The target was a bacterial DUF3768 domain-containing protein.

Target sequence: MSGQNQATDEASHTARVRELNDAFRKAPHARGKFCLTRGIAAMPMSTQLAILHRVMTFDAFTEDNDPYQEHNFGGFEYSDQKMFWKIDYYDRACEYGSDDPSDPTQTTRVMTIMLASEY

Starting minibinder sequence: QLQFFNEEDGFRVFNPNSKSPRNLLFKAFFAIMDALAAFVDSVKKALGADGDDEESKKILKKVEKKVLKLWNLAIEILKQ

Backbone model:
Amino acid sequence: MSGQNQATDEASHTARVRELNDAFRKAPHARGKFCLTRGIAAMPMSTQLAILHRVMTFDAFTEDNDPYQEHNFGGFEYSDQKMFWKIDYYDRACEYGSDDPSDPTQTTRVMTIMLASEY
Amino acid sequence: QLQFFNEEDGFRVFNPNSKSPRNLLFKAFFAIMDALAAFVDSVKKALGADGDDEESKKILKKVEKKVLKLWNLAIEILKQ
């Protein structure tokens, strides 16, 4: 078996996962489940919406903060507070992790937005 | 387990069927974002094949950012 073919298959799988994550992050209401932690939900509603939009438009991925190139985690500052967002992959019953995050028929994506102190 | 998101800990799960004022604001926000995305797509189609270049993408991003700023301002005014 060629290591080149296996590496190409892994790169294709990673690219598929990344595409699904980007699509979900840009439209979380339509493509999965979306929740806010206590710290975010306690803010004024206008702030929560602004934070959500910053997540939906996030593009500051680097090798340091996104080493697997899946686009499943990110962070930014808003009003001098550090925030994180993440995407978790669950099975369709939302009981365990997905067996294949590149397959949306087996996967429920859940995005969580939080203060860095809540991570 | 996701199904045990604990609202007692203050987590807020978006529920598209909820009629709470908080959820209705999220629904209105998403409706505006969907309409903005449709508008941006219409501008992209009107630009034709050249609308996929980097300069056209930069213009569209600036429009999106400006609309969000106006939306945030409107939300702050409505809270008065």

All structures and changes in binding described here were predicted by computation, and none was measured.

Trial 1 made the substitution R12F in a binder loop. The starting design could not be placed reliably on the target, so the arginine's contacts were unknown. Predicted binding was stronger, and the variant became the running best. F12 lay against target L36, and their backbones shared a hydrogen bond. A hydrophobic ring probably suited that leucine better than a charged side chain did.

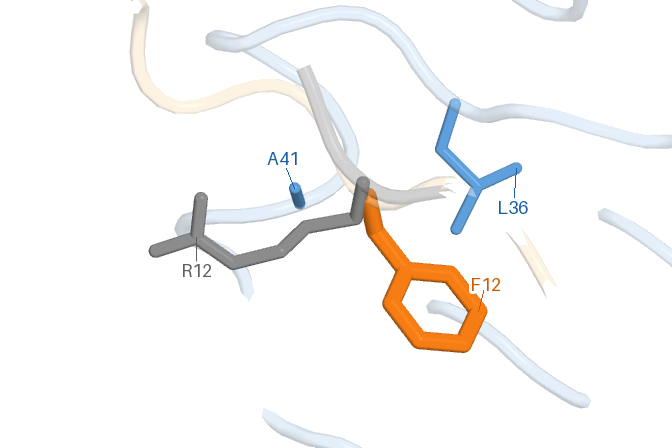
R12F beside target L36 and A41, with the old side chain in gray, the new one in orange and target residues in blue. Only one of the repeated predictions is pictured each time, with dashes for its possible hydrogen bonds; the text goes by what most predictions agree on, which may be fewer bonds.

Trial 2 combined V13R, at a loop residue touching target C35, with F26Y in the binder's first helix, where the ring met target F34, L36, M45, L49 and L52. Predicted binding was about the same, and neither was kept. R13 still touched C35. Y26 lost L36 but hydrogen-bonded to target Q48, a gain that may have offset packing lost there and elsewhere.

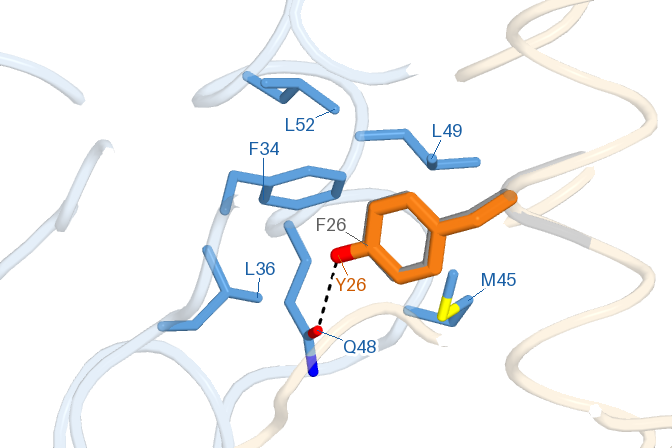
F26Y among target F34, L36, M45, Q48, L49 and L52.

Trial 3 made the loop substitutions D9E and F11Y. The backbone of D9 had hydrogen-bonded to target R38, while F11 had rested on target L36 and T37. The predicted effect was neutral, so the running best stood. Y11 retained only T37, and E9 preserved the hydrogen bond, plausibly because a backbone interaction can survive a change of side chain.

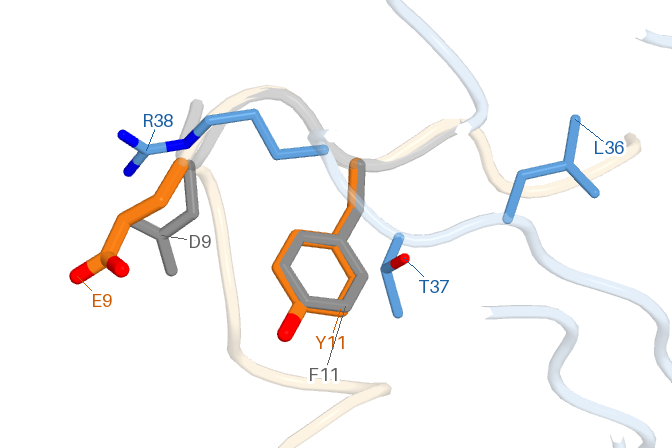
F11Y and D9E with target L36, T37 and R38.

Trial 4 paired F5R, at a loop position without lasting target contact, with F11W, which enlarged the ring lying on target L36 and T37. The variant was expected to bind about equally well and was set aside. R5 stayed unengaged, whereas W11 additionally reached target C35, R38 and T112. A broader footprint thus did not guarantee a better prediction.

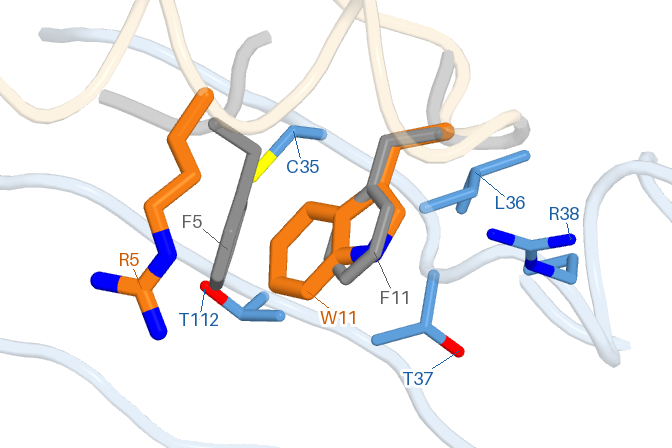
F11W and F5R with target C35, L36, T37, R38 and T112.

Trial 5 removed that same ring through F11G and added L60I at a position in the binder's second helix that had no regular target partner. Predicted binding hardly moved, and the pair was not adopted. G11 only grazed target L36, T37, R38 and A41, and I60 stayed off the interface. The side chain at binder position 11 appeared to contribute little.

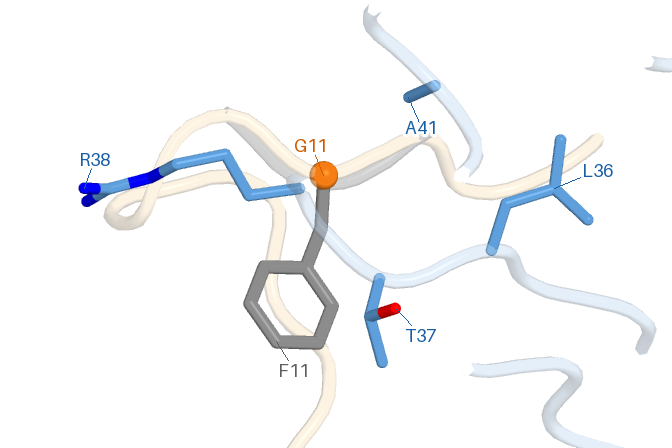
F11G near target L36, T37, R38 and A41.

Trial 6 introduced F14M and F30Y. In the binder loop, F14 had touched target H29 and F34 and paired with the latter's backbone. In the first helix, F30 had met target P28, H29 and L52. The variant was a far poorer predicted binder and was dropped. It had no dependable modelled placement. Losing a flat ring at position 14 or burying a hydroxyl at position 30 could have been costly, but the two effects could not be separated.

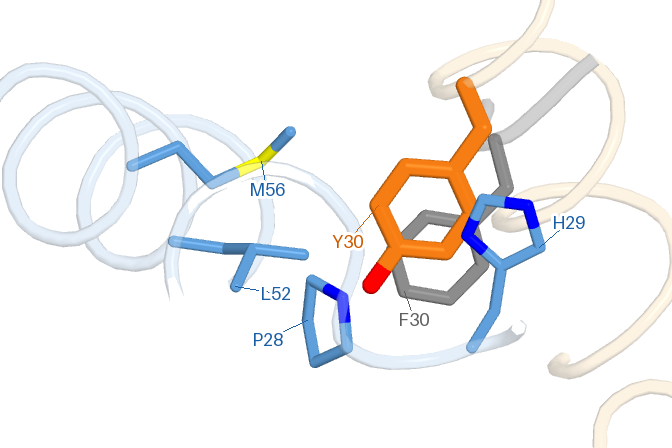
F30Y with target P28, H29, L52 and M56.

Trial 7 tested F11G alone, again taking the ring off target L36 and T37. Predicted binding was essentially unchanged, as was the running best. The glycine made only glancing contacts, and binder L68 lost touch with target H53. With no second substitution to mask a loss, this was firmer evidence that the ring was dispensable.

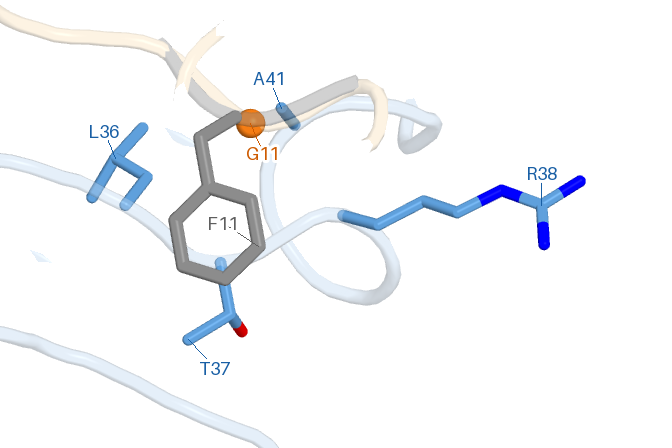
F11G alongside target L36, T37, R38 and A41.

Trial 8 joined F14Y, at the ring contacting target H29 and F34, to I75A, at a second-helix residue resting on target S46. The predicted effect was negligible, and neither was carried forward. Y14 preserved the packing and backbone hydrogen bond, suggesting room for a hydroxyl. A75 no longer reached the target, and binder W71 exchanged its contact with target L49 for a hydrogen bond to target H53.

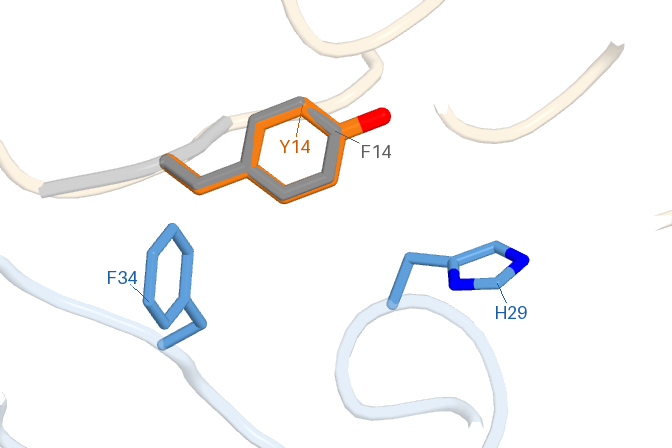
F14Y beside target H29 and F34.

Trial 9 made F29L in the first helix, where the phenylalanine had covered the target's helical residues L49, L52, H53 and M56. The substitution was predicted to impair binding and was rejected. L29 merely brushed L49 and L52, and binder F14 and W71 also lost some packing. Leucine is hydrophobic too, so the likely shortfall was in size and shape.

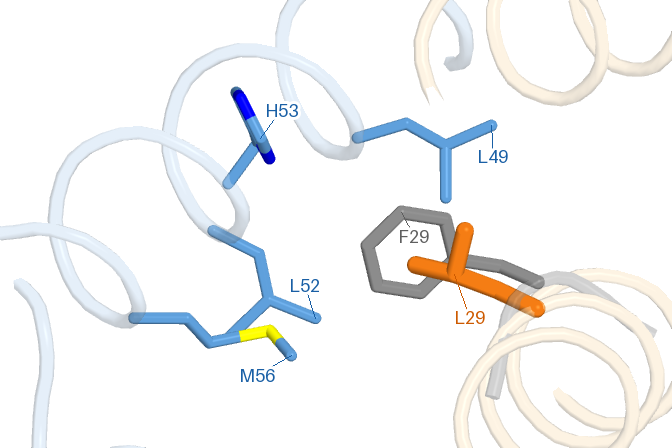
F29L facing target L49, L52, H53 and M56.

Trial 10 placed a charge in the second helix with L68K, replacing a leucine that touched target H53. The variant was a comparable predicted binder and did not displace the running best. K68 made no persistent target contact. Binder W71 and I75 lost some packing, but W71 gained a hydrogen bond to H53, which perhaps compensated.

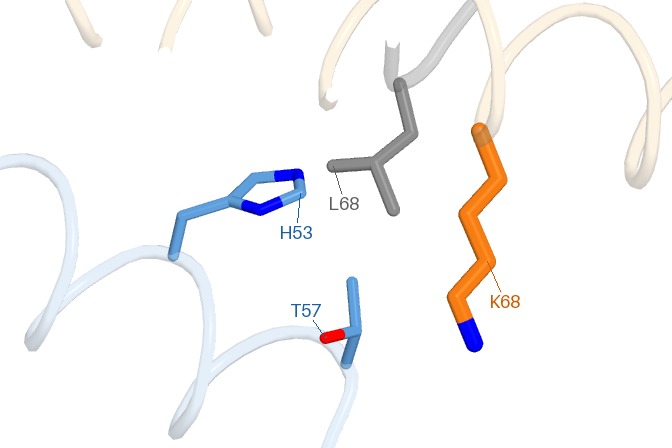
L68K near target H53 and T57.

Trial 11 brought in the aromatic substitutions V13Y and R22F. The loop valine had touched target C35, and the first-helix arginine had lain against target M45. Predicted binding was weaker, and both were discarded. The modelled arrangement was too uncertain for contacts to explain the loss or assign it to either substitution.

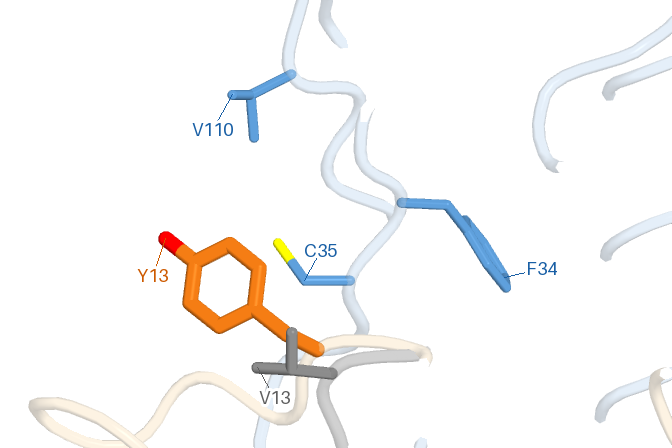
V13Y with target F34, C35 and V110.

Trial 12 altered both binder helices with L25I and K79G. L25 had contacted target M45, while K79 had only skimmed target S46. The predicted effect was strongly positive, making this the running best. I25 reached target L49 as well as M45, and G79 remained marginal. Binder R22 gained a hydrogen bond to target Q48, and binder W71 and I75 reached target M56 and A50 respectively, although binder F29 and L68 lost contacts. The helices may have settled into a better fit, but neither substitution could be credited alone.

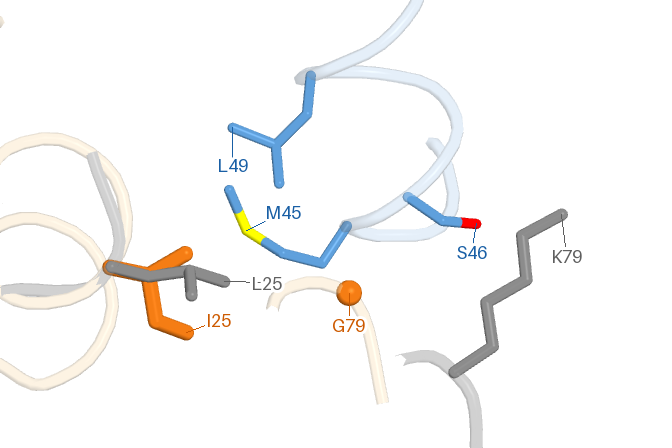
L25I and K79G with target M45, S46 and L49.

Trial 13 tried L2V and R22H. The loop residue L2 had touched target Y90, and R22 had lain on target M45 while hydrogen-bonding to target Q48 and the A41 backbone. Predicted binding stayed level, so the running best remained. V2 added target E95 and Y96, pairing with the E95 backbone. H22 kept M45 and Q48 but lost A41, and binder I25 lost target L49. The gains and losses possibly cancelled.

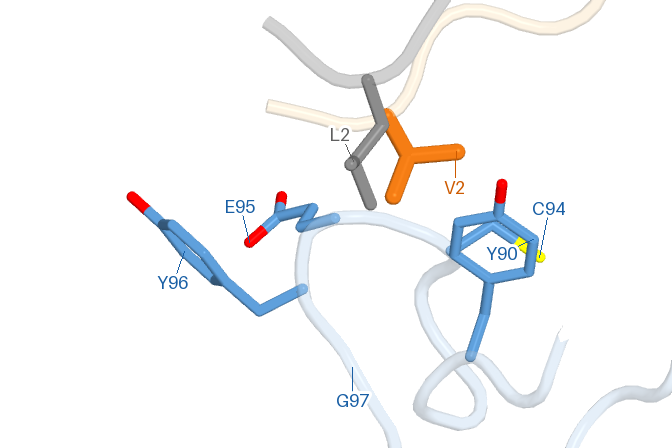
L2V near target Y90, C94, E95, Y96 and G97.

Trial 14 made F29N and D34S in the first helix. F29 had been resting on target L49 and L52, and D34 had hydrogen-bonded to target H29. The variant was expected to be a weaker binder and was not kept. N29 retained only L49, and S34 lost the hydrogen bond, though binder F30 gained target M56. As with F29L, losing the large ring was a plausible cause, but the serine may have contributed.

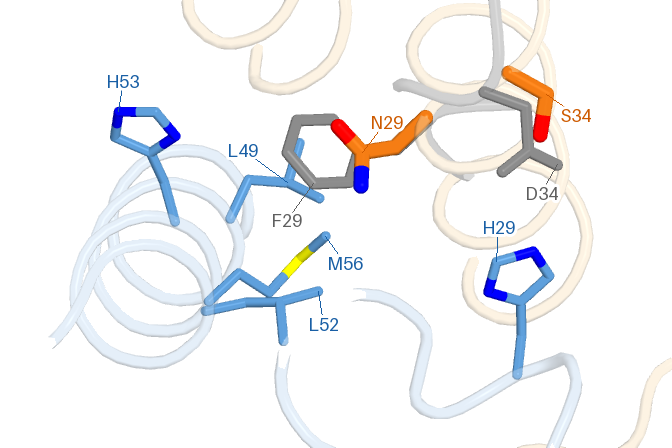
F29N and D34S with target H29, L49, L52, H53 and M56.

Trial 15 combined D9W and F14L. D9 had bonded through its backbone to target R38, and F14 had lain against target H29 and F34. The pair was predicted to impair binding severely and was dropped. W9 lost contact with the target, although binder G10 picked up a backbone bond to R38. L14 kept its interactions with F34 but lost H29. Together with trial 6, this suggested that position 14 needed an aromatic ring, though neither trial isolated it.

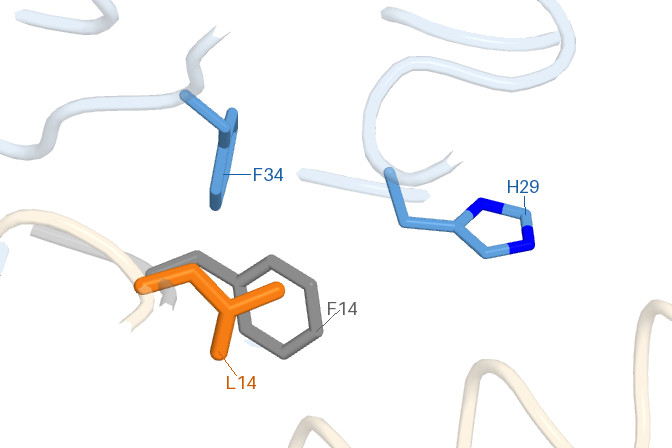
F14L beside target H29 and F34.

Trial 16 revisited F14Y, at the ring on target H29 and F34, together with W71R, at a second-helix residue touching target H53 and M56. The variant was a better predicted binder and became the running best. Y14 held the same contacts, R71 kept only H53, and binder F29 regained H53. A flexible arginine may have let the helices sit more comfortably than tryptophan did, but the tyrosine's share was unresolved.

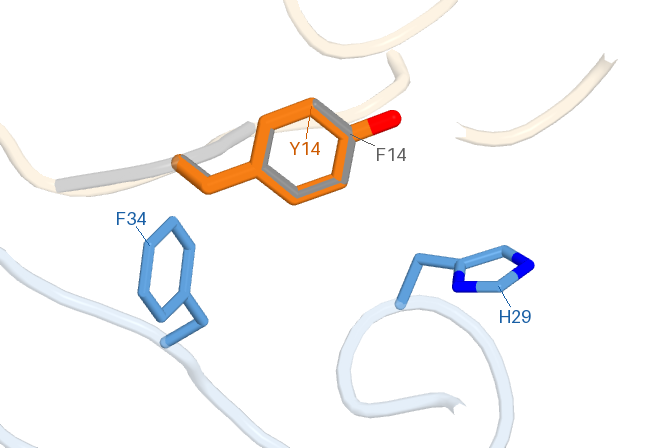
F14Y with target H29 and F34.

Trial 17 made F12I and I75K. F12 had rested on target L36, and I75 had nestled among target S46, L49, A50 and H53. Predicted binding was much weaker, and the running best stood. I12 kept the backbone bond to L36, but its side chain met target A41 instead. K75 lost S46, and contacts along the binder loop shifted. Removing the ring from L36, placing a charge beside nonpolar L49 and A50, or both could have been responsible.

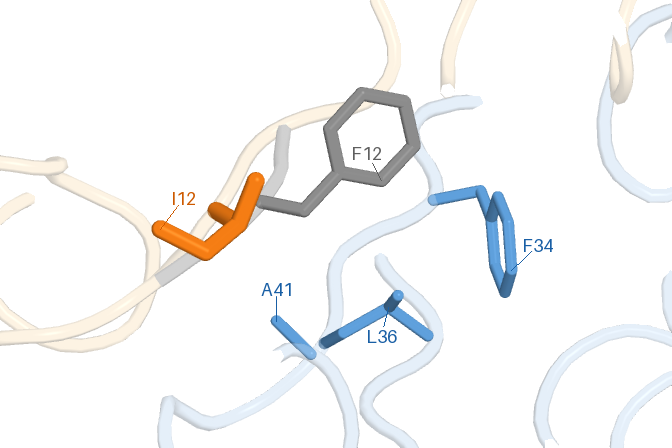
F12I near target F34, L36 and A41.

The overall best design came from trial 16 and carried R12F, F14Y, L25I, W71R and K79G. It was a far better predicted binder than the start, with a confidently modelled interface.

Final sequence: QLQFFNEEDGFFVYNPNSKSPRNLIFKAFFAIMDALAAFVDSVKKALGADGDDEESKKILKKVEKKVLKLRNLAIEILGQ

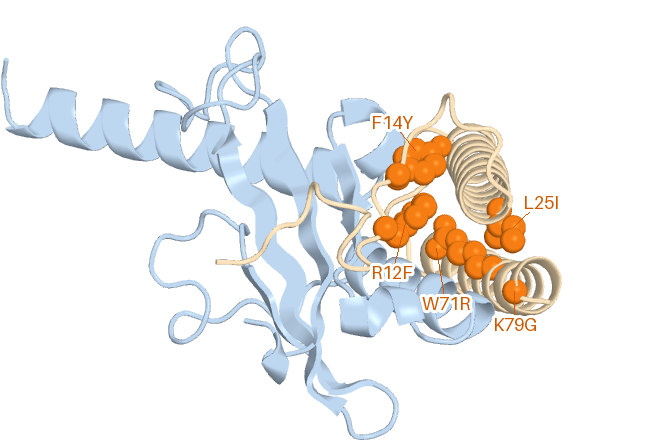
The whole final complex, with the target in pale blue, the binder in pale orange and side chains that differ from the start as orange spheres.

The predictions favored a binder loop that paired its backbone with target L36 and F34, with phenylalanine at binder position 12 and phenylalanine or tyrosine at 14. Binder F4 also covered target Y90 and V110, though it was never varied, while position 11 accepted side chains as different as glycine and tryptophan.

They also favored a hydrophobic face on the first helix, with binder I25, F26, F29, F30 and the untested M33 spread over target M45, L49, L52, M56 and their neighbors. The case for a large ring was clearest at position 29. At the edges, binder R22 and D34 supplied hydrogen bonds to target Q48 and H29 respectively, while the second helix set R71 against target H53 and nonpolar I75 against target L49 and A50. The main changes to avoid were non-aromatic residues at binder positions 12, 14 and 29. D9W, V13Y, R22F, F30Y, D34S and I75K also warranted caution, although each accompanied weaker predicted binding only as part of a pair.